Nanobody designs against a Sphingosinicellaceae DUF1579 domain-containing protein

The target was a DUF1579 domain-containing protein from Sphingosinicellaceae.

Target sequence: MMRTLMAVVAAVALAGPVAAQTPQRDLAAQAAAMHKIDGLKGRWLGQGVRLNLDGTSYNFTQTMINEPHANGLLLTLEGKSLRQGPAEAFQPGSGSFAVISFDDKTGEYLLRSFGFGEMVPAKAELIAPSTFRWTAAAGPAMLRFTIDLSKPGVWNEVGERSGDGGKTWQATNKLVAYRVEER

Starting nanobody, numbered sequentially: EVQLQASGGGFVQPGGSLRLSCAASGAISSFALMGWFRQAPGKEREFVSAIWVAHEGIHYYADSVKGRFTISRDNSKNTVYLQMNSLRAEDTATYYCAWYEIRRGGEDITYWGQGTQVTVSS

Modelled complex:
């Protein structure tokens, strides 16, 4: 009497790449830009001084592990600052992490830094072939960090603060680090 | 995975010298801080000295041992030495070597060796 109907379940469409209306990215330009900052890569060990606004200072040891990811489109920077004496070094502690990328539409390096429970975005640039700088807001102030890699295996860094919109800059840290051989 | 073998402790008169050694073996990484702590009976363990394996120019001393103790390393053997000169009664302690290894992702680890006894007595 009654016929049984077979229901055909349509295949679920897979989410494909977003196309149309979205400008495509130039991954070759991104990769080429990231190759220009290859000097940041590697493991680094150094010593620095942090200069407080009240005229006090303290010494620190810095370690960095800087590695390419996403087929060279990203560079990750993982840092630790170990304050005076090694007691903190022999204990678990907090570190910092950053990701560098290149925006092929704006022609800018972008840095996103994570530390102390905060995320700080920064714009970055090569100010010379082996000199990299990033600048970030810090409330009403500005911070910038300049990394000179012109000496092979040497990381020469100066951190600076401006309280007047970038008209004048005061040093907040200095660091000299050396590349650690991978073995 | 890293094993530490400390040696060189002993008995010495005040003003004497000893040299401690700490040999590291196993899955050794040059991205490490190697050093010495000490503990006297009834006291907290205290830092003595440390040196970065990758950069021997980066080293540390407790104030109580500066000018008397010298830390050094033999990179080819992964061995750290503590030369202890002008020893005093208050240097009497069990000395422990430690290996602090930097690892990605905040997974740093510290390995500890067995203690070696240093006794300074007339």
């Amino acid at each position: 009497m009654m016929r049984t109907l077979m229901a055909v379940v349509a295949a679920v469409a897979l989410a494909g790449p977003v196309a149309a209306q979205t400008p495509q990215r130039d991954l070759a330009a991104q990769a080429a830009a990231m190759h220009k900052i290859d000097g940041l890569k590697g493991r680094w060990l150094g010593q620095g001084v942090r200069l407080n606004l009240d005229g006090t200072s303290y010494n620190f040891t810095q370690t960095m592990i800087n590695e390419p990811h996403a087929n060279g489109l990203l560079l990750t920077l993982e840092g630790k600052s170990l304050r005076q004496g090694p007691a903190e070094a022999f204990q678990p502690g907090s570190g910092s992490f950053a990701v560098i990328s290149f925006d092929d539409k704006t022609g800018e390096y972008l840095l996103r830094s994570f530390g102390f429970g905060e995320m700080v975005p920064a714009k970055a640039e090569l100010i010379a072939p082996s000199t990299f700088r990033w600048t970030a807001a810090a409330g009403p102030a500005m911070l910038r960090f300049t990394i000179d890699l012109s000496k092979p295996g040497v990381w020469n860094e100066v951190g600076e603060r401006s309280g007047d919109g970038g008209k004048t800059w005061q040093a907040t840290n200095k660091l000299v680090a050396y590349r650690v051989e991978e073995r | 995975e890293v094993q530490l073998q400390a040696s060189g402790g002993g008995f010495v008169q005040p003003g004497g010298s000893l040299r401690l050694s700490c040999a590291a073996s196993g899955a050794i990484s040059s991205f490490a801080l190697m050093g010495w702590f000490r503990q006297a009976p009834g006291k907290e363990r205290e830092f003595v000295s440390a040196i970065w394996v990758a950069h021997e120019g980066i080293h540390y001393y407790a104030d109580s041992v500066k000018g008397r103790f010298t830390i050094s390393r033999d990179n080819s053997k992964n061995t750290v030495y503590l030369q202890m000169n002008s020893l005093r009664a208050e240097d009497t302690a069990t000395y422990y070597c430690a290996w602090y290894e930097i690892r990605r992702g905040g997974e740093d680890i510290t390995y500890w060796g067995q203690g070696t006894q240093v006794t300074v007595s007339s």

Binding was never measured; all structures and outcomes here are computed predictions.

When I102K and T110Y were applied to the binder's CDR3, predicted binding went down sharply. Ile102 had rested on target Thr63, while Thr110 had only grazed target Phe90. The mutant could not be placed reliably, so its contacts offered no explanation.

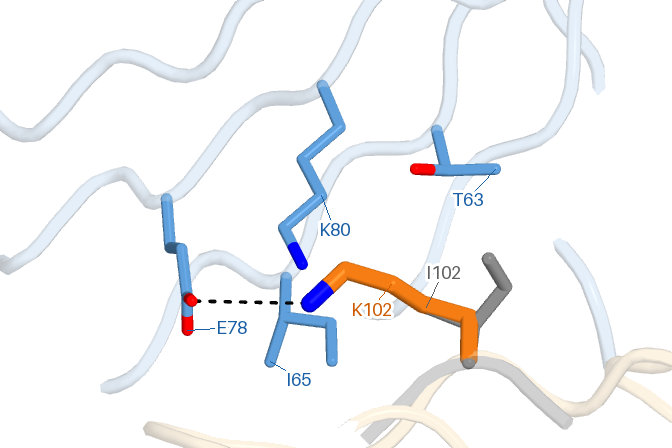
I102K near target Thr63, Ile65, Glu78 and Lys80, with the old side chain gray, the new one orange and target residues blue. Throughout, dashed lines are the polar contacts of just the one model drawn; a bond that most other predictions lack is treated as absent in the text.

Variant L33F/Y100F gave a large loss of predicted affinity. Leu33 had lain against target Ala89 and Phe90, and Tyr100 against Phe90. No dependable complex emerged; extra bulk at 33 or the missing hydroxyl at 100 may have spoiled the fit.

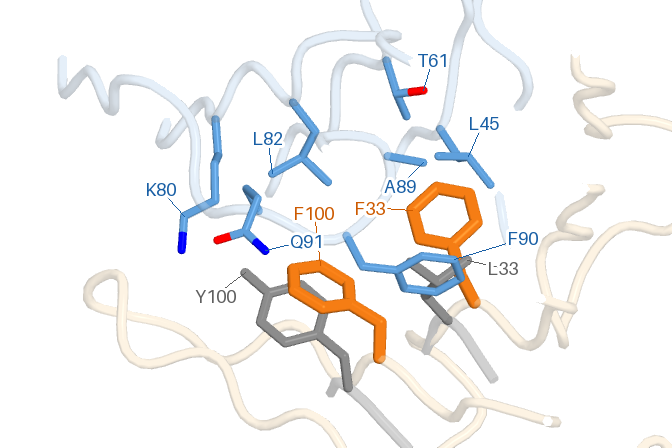
L33F and Y100F with target residues including Leu82, Ala89 and Phe90.

The F31D/G35I mutant looked like a far worse binder than the parent sequence in the model. Phe31 had covered target Arg43, Trp44, Thr63, Ile65 and Val180, and Gly35 had just reached target Phe90. The new binding mode was uncertain, but a carboxylate probably suited Phe31's partly hydrophobic patch poorly.

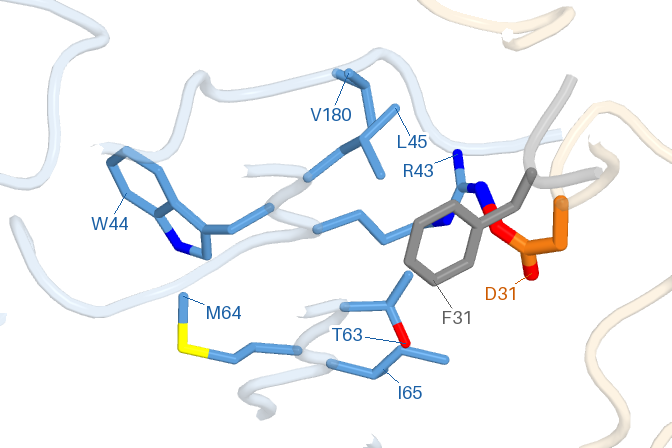
F31D with target residues including Arg43, Trp44, Ile65 and Val180.

With I58S and A98Y, predicted binding fell steeply. Ser58 traded isoleucine's packing on target Leu45, Gly46 and Gln47 for a hydrogen bond to Gln47, perhaps a poor exchange for buried nonpolar surface. Tyr98 met target Phe90 as alanine had, but binder Leu33 and Ala50 lost that ring, and binder Ile102 lost target Thr63.

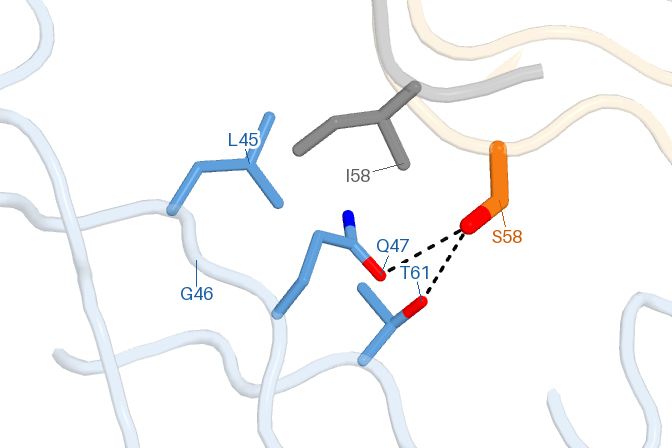
I58S beside target Leu45, Gly46, Gln47 and Thr61.

Mutant S30R/F31L gave a gain in predicted affinity and became the parent sequence. Ser30 had hydrogen-bonded to the backbone of target Glu181; Arg30 instead lay against target Arg183. Leu31 kept target Arg43, Thr63 and Ile65 but gave up Trp44 and Val180, suggesting that a smaller hydrophobic side chain sufficed. Binder Ser29 gained a hydrogen bond to target Arg43, and binder Phe47 reached target Ala89. Neither replacement could be credited alone.

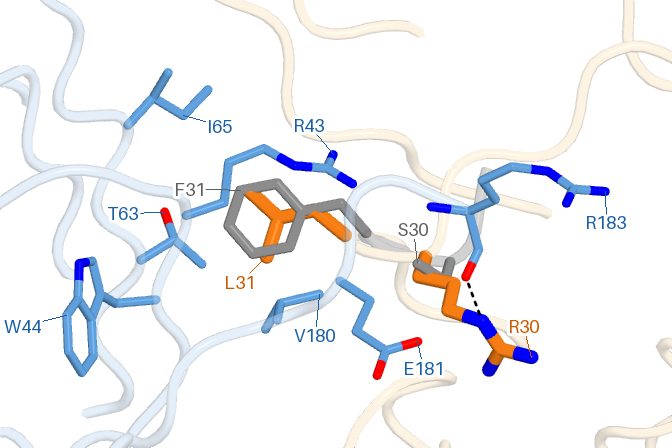
S30R and F31L with target residues including Arg43, Ile65, Glu181 and Arg183.

The L33P/E107D mutant was modelled as a much worse binder than the parent sequence and had no reliable placement. Glu107 had made no lasting contact, whereas Leu33 had touched target Ala89 and Phe90, making the backbone-constraining proline the likelier cause.

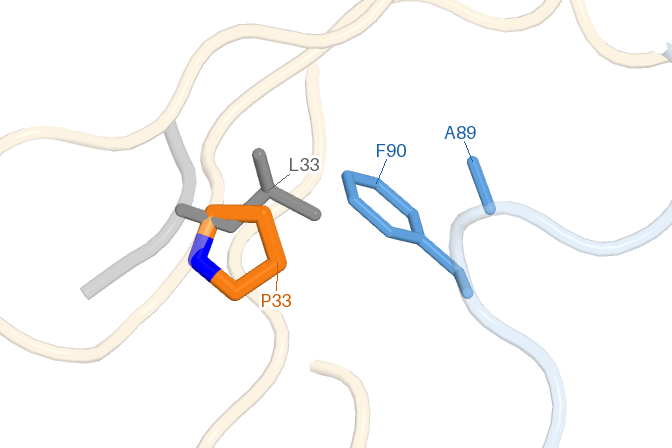
L33P beside target Ala89 and Phe90.

When L33S and I102Q were introduced, predicted binding went down. Gln102 replaced packing on target Thr63 with a hydrogen bond and also reached target Ile65 and Lys80. Ser33 only brushed target Ala89 and Phe90, so losing leucine's hydrophobic cover may have outweighed those additions.

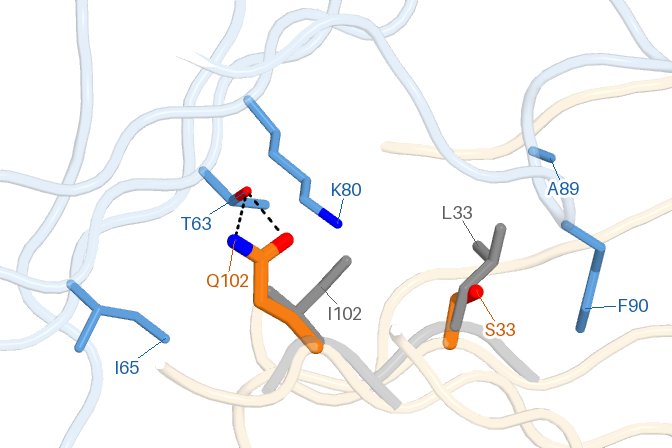
L33S and I102Q with target Thr63, Ile65, Lys80, Ala89 and Phe90.

Mutant A50M/I58Q brought a large predicted affinity loss. Met50 engaged target Phe90 more fully than alanine had, but binder Leu33 and Ala98 lost that ring, possibly through crowding. Gln58 kept target Gln47 while dropping Leu45 and Gly46, and binder Arg30 left target Arg183.

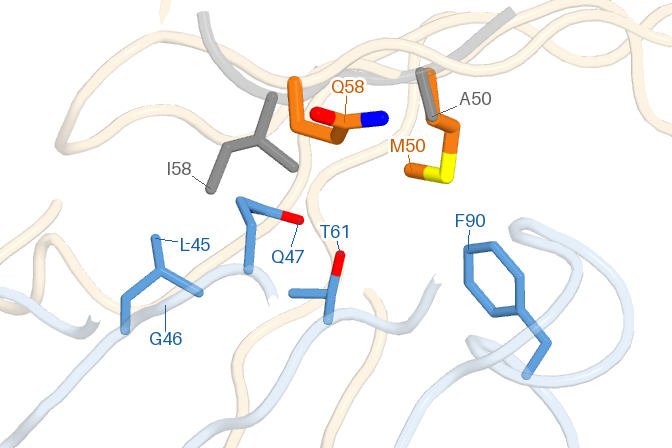
A50M and I58Q with target residues including Leu45, Gln47 and Phe90.

The A54Y/A98I mutant looked weaker than the parent sequence in the prediction. Tyr54 sat on target Val180 as alanine had, but Ile98 lost most of alanine's contact with target Phe90. Binder Leu33 also lost Phe90, and binder Phe47 lost target Ala89. New contacts from binder Ala50, Tyr60 and Tyr100 to the same target loop apparently did not compensate.

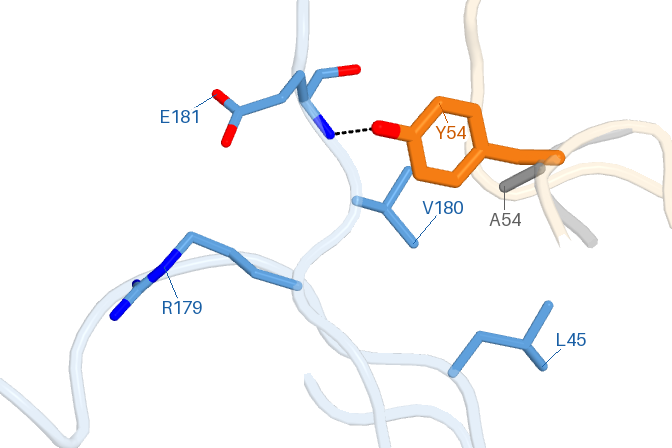
A54Y beside target Leu45, Arg179, Val180 and Glu181.

With R30S and Y100D applied, predicted binding dropped. Ser30 recovered its hydrogen bond to the target Glu181 backbone and kept Arg183. Asp100 still touched target Phe90, and the binder's Gly106 backbone gained a bond to target Lys80. These contacts did not explain the decline, though placing a charge against an aromatic face may have been costly.

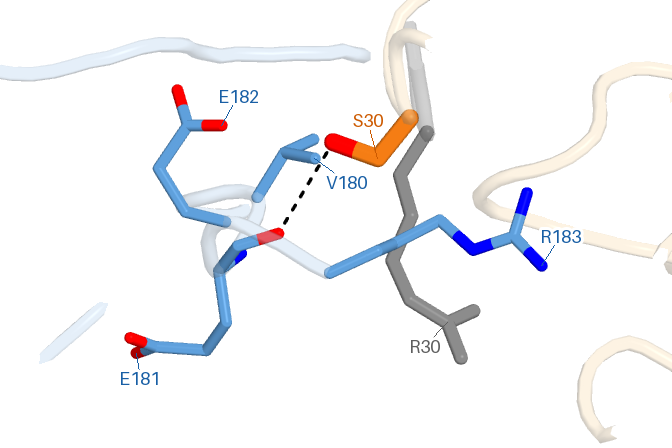
R30S beside target Val180, Glu181, Glu182 and Arg183.

Variant L33G/I58V showed a large loss of predicted affinity, with no trustworthy arrangement of the complex. Glycine removed the side chain that had met target Ala89 and Phe90, and valine shortened the one lying along target Leu45 to Gln47. Either reduction in hydrophobic surface could have contributed.

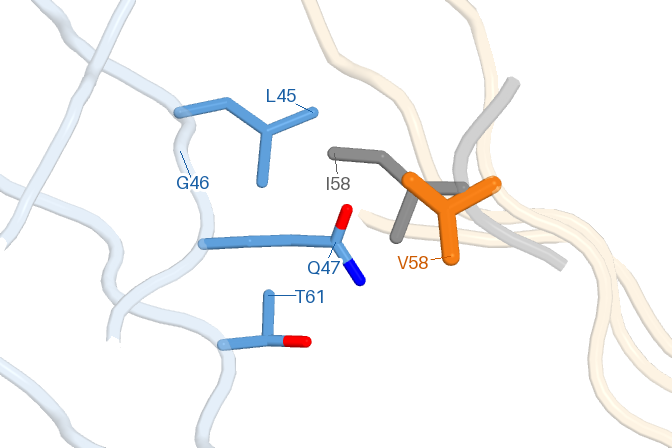
I58V, overlaid on the earlier design's pose, with target Leu45, Gly46, Gln47 and Thr61.

The I28T/H55N mutant looked like a better binder in the model and became the new parent sequence. Thr28 grazed target Glu182, where isoleucine had made no stable contact. Asn55 gave up histidine's packing on target Tyr178 and only brushed Leu45, while binder Ser29 lost its bond to target Arg43. The contacts did not account for the improvement.

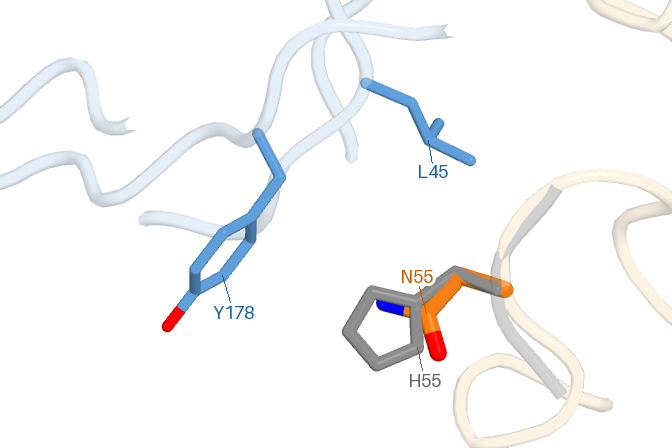
H55N beside target Leu45 and Tyr178.

When L31Y and L33G were applied, predicted binding went down greatly. Leu31 had touched target Thr63 and Ile65; Tyr31 added Arg43, Trp44 and Val180, plus hydrogen bonds to the target backbone at Trp44 and Met64. Binder Ile58 regained target Gly46. Gly33, however, lost target Ala89 and scarcely reached Phe90, again suggesting a need for leucine there.

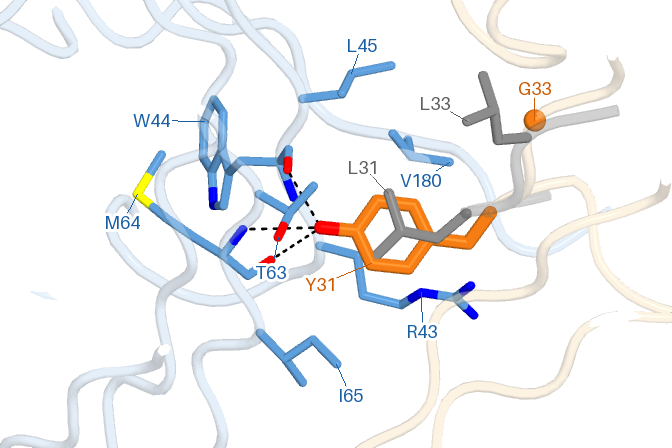
L31Y and L33G with target residues including Arg43, Trp44, Met64 and Val180.

Mutant I58R/D108L produced a large predicted affinity loss and could not be positioned with confidence. It put a charge where Ile58 had met target Leu45 and Gln47, and removed the carboxylate that had paired with target Lys80. Either was a plausible cause.

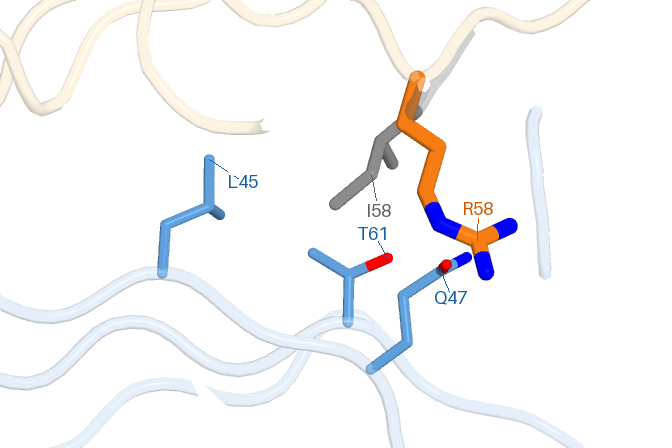
I58R, overlaid on the earlier design's pose, with target Leu45, Gln47 and Thr61.

The S29N/L31Y mutant was predicted to be a worse binder than the parent sequence. Asn29 hydrogen-bonded to target Arg43, which serine had only skimmed, and Tyr31 repeated its extra packing and backbone bonds. Binder Arg104 gained packing on target Glu67, while binder Leu33 lost target Ala89. The contacts gave no clear reason for the decline, although its smaller size than with L31Y/L33G suggested that glycine had added to that earlier loss.

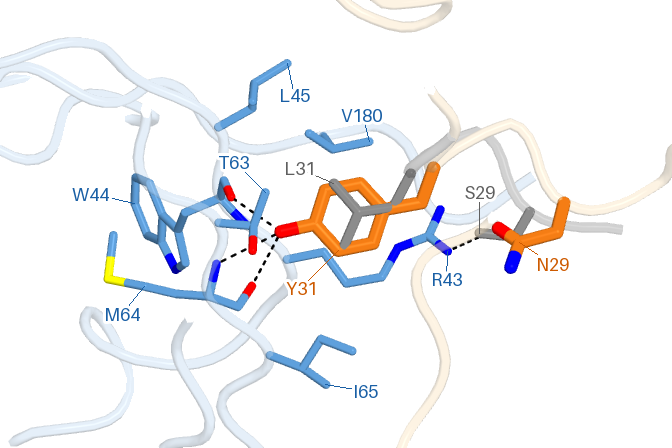
S29N and L31Y with target residues including Arg43, Trp44 and Met64.

With A98L and G105H, predicted binding stayed about flat, and the parent sequence was retained. His105 preserved glycine's backbone hydrogen bond to target Glu78, an interaction needing no particular side chain. Leu98 lost alanine's contact with target Phe90, binder Phe37 also left that ring, and binder Leu33 shifted from target Ala89 and Phe90 to Pro86. Lost Phe90 contacts alone therefore seemed an incomplete explanation for earlier declines.

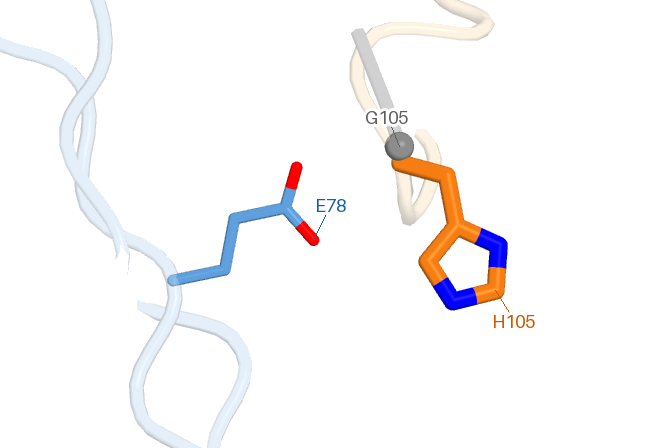
G105H beside target Glu78.

The best design carried I28T, S30R, F31L and H55N and was predicted to bind far better than the starting nanobody, with a confidently modelled interface.

Final sequence: EVQLQASGGGFVQPGGSLRLSCAASGATSRLALMGWFRQAPGKEREFVSAIWVANEGIHYYADSVKGRFTISRDNSKNTVYLQMNSLRAEDTATYYCAWYEIRRGGEDITYWGQGTQVTVSS

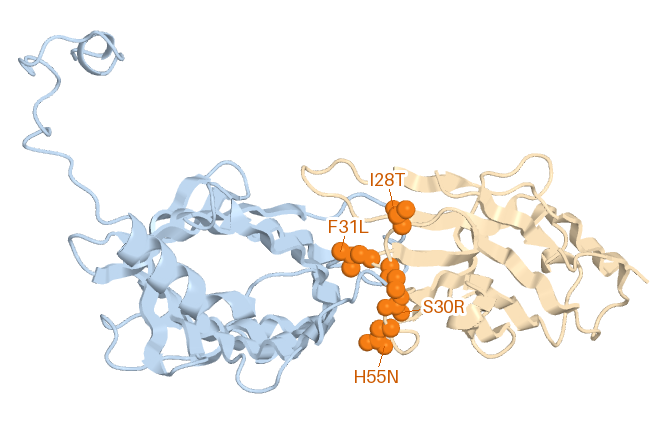
The final complex, with the target pale blue, the binder pale orange and the side chains changed by I28T, S30R, F31L and H55N as orange spheres.

Overall, the predictions favored a binder that surrounded target Phe90 with nonpolar and aromatic side chains: Leu33, Phe37, Ala50, Ala98 and Tyr100. On the target's strands they favored hydrophobic cover, with binder Leu31, Trp52, Ile58 and Ile102 spanning target Leu45, Gln47, Thr61, Thr63, Ile65 and Leu82. Binder Arg104 and Asp108 formed salt bridges with target Glu67 and Lys80, binder Tyr60 hydrogen-bonded to target Thr61, and the binder backbone at 105 and 106 bonded to target Glu78.

The favored binder replacements were Arg30 with Leu31, and Thr28 with Asn55. The predictions disfavored every mutant that replaced Leu33 or Ile58, along with those carrying aspartate or tyrosine at 31, aspartate or phenylalanine at 100, or lysine or glutamine at 102. Because all replacements came in pairs, these preferences remained inferences, and added contacts or hydrogen bonds did not by themselves signal better predicted binding.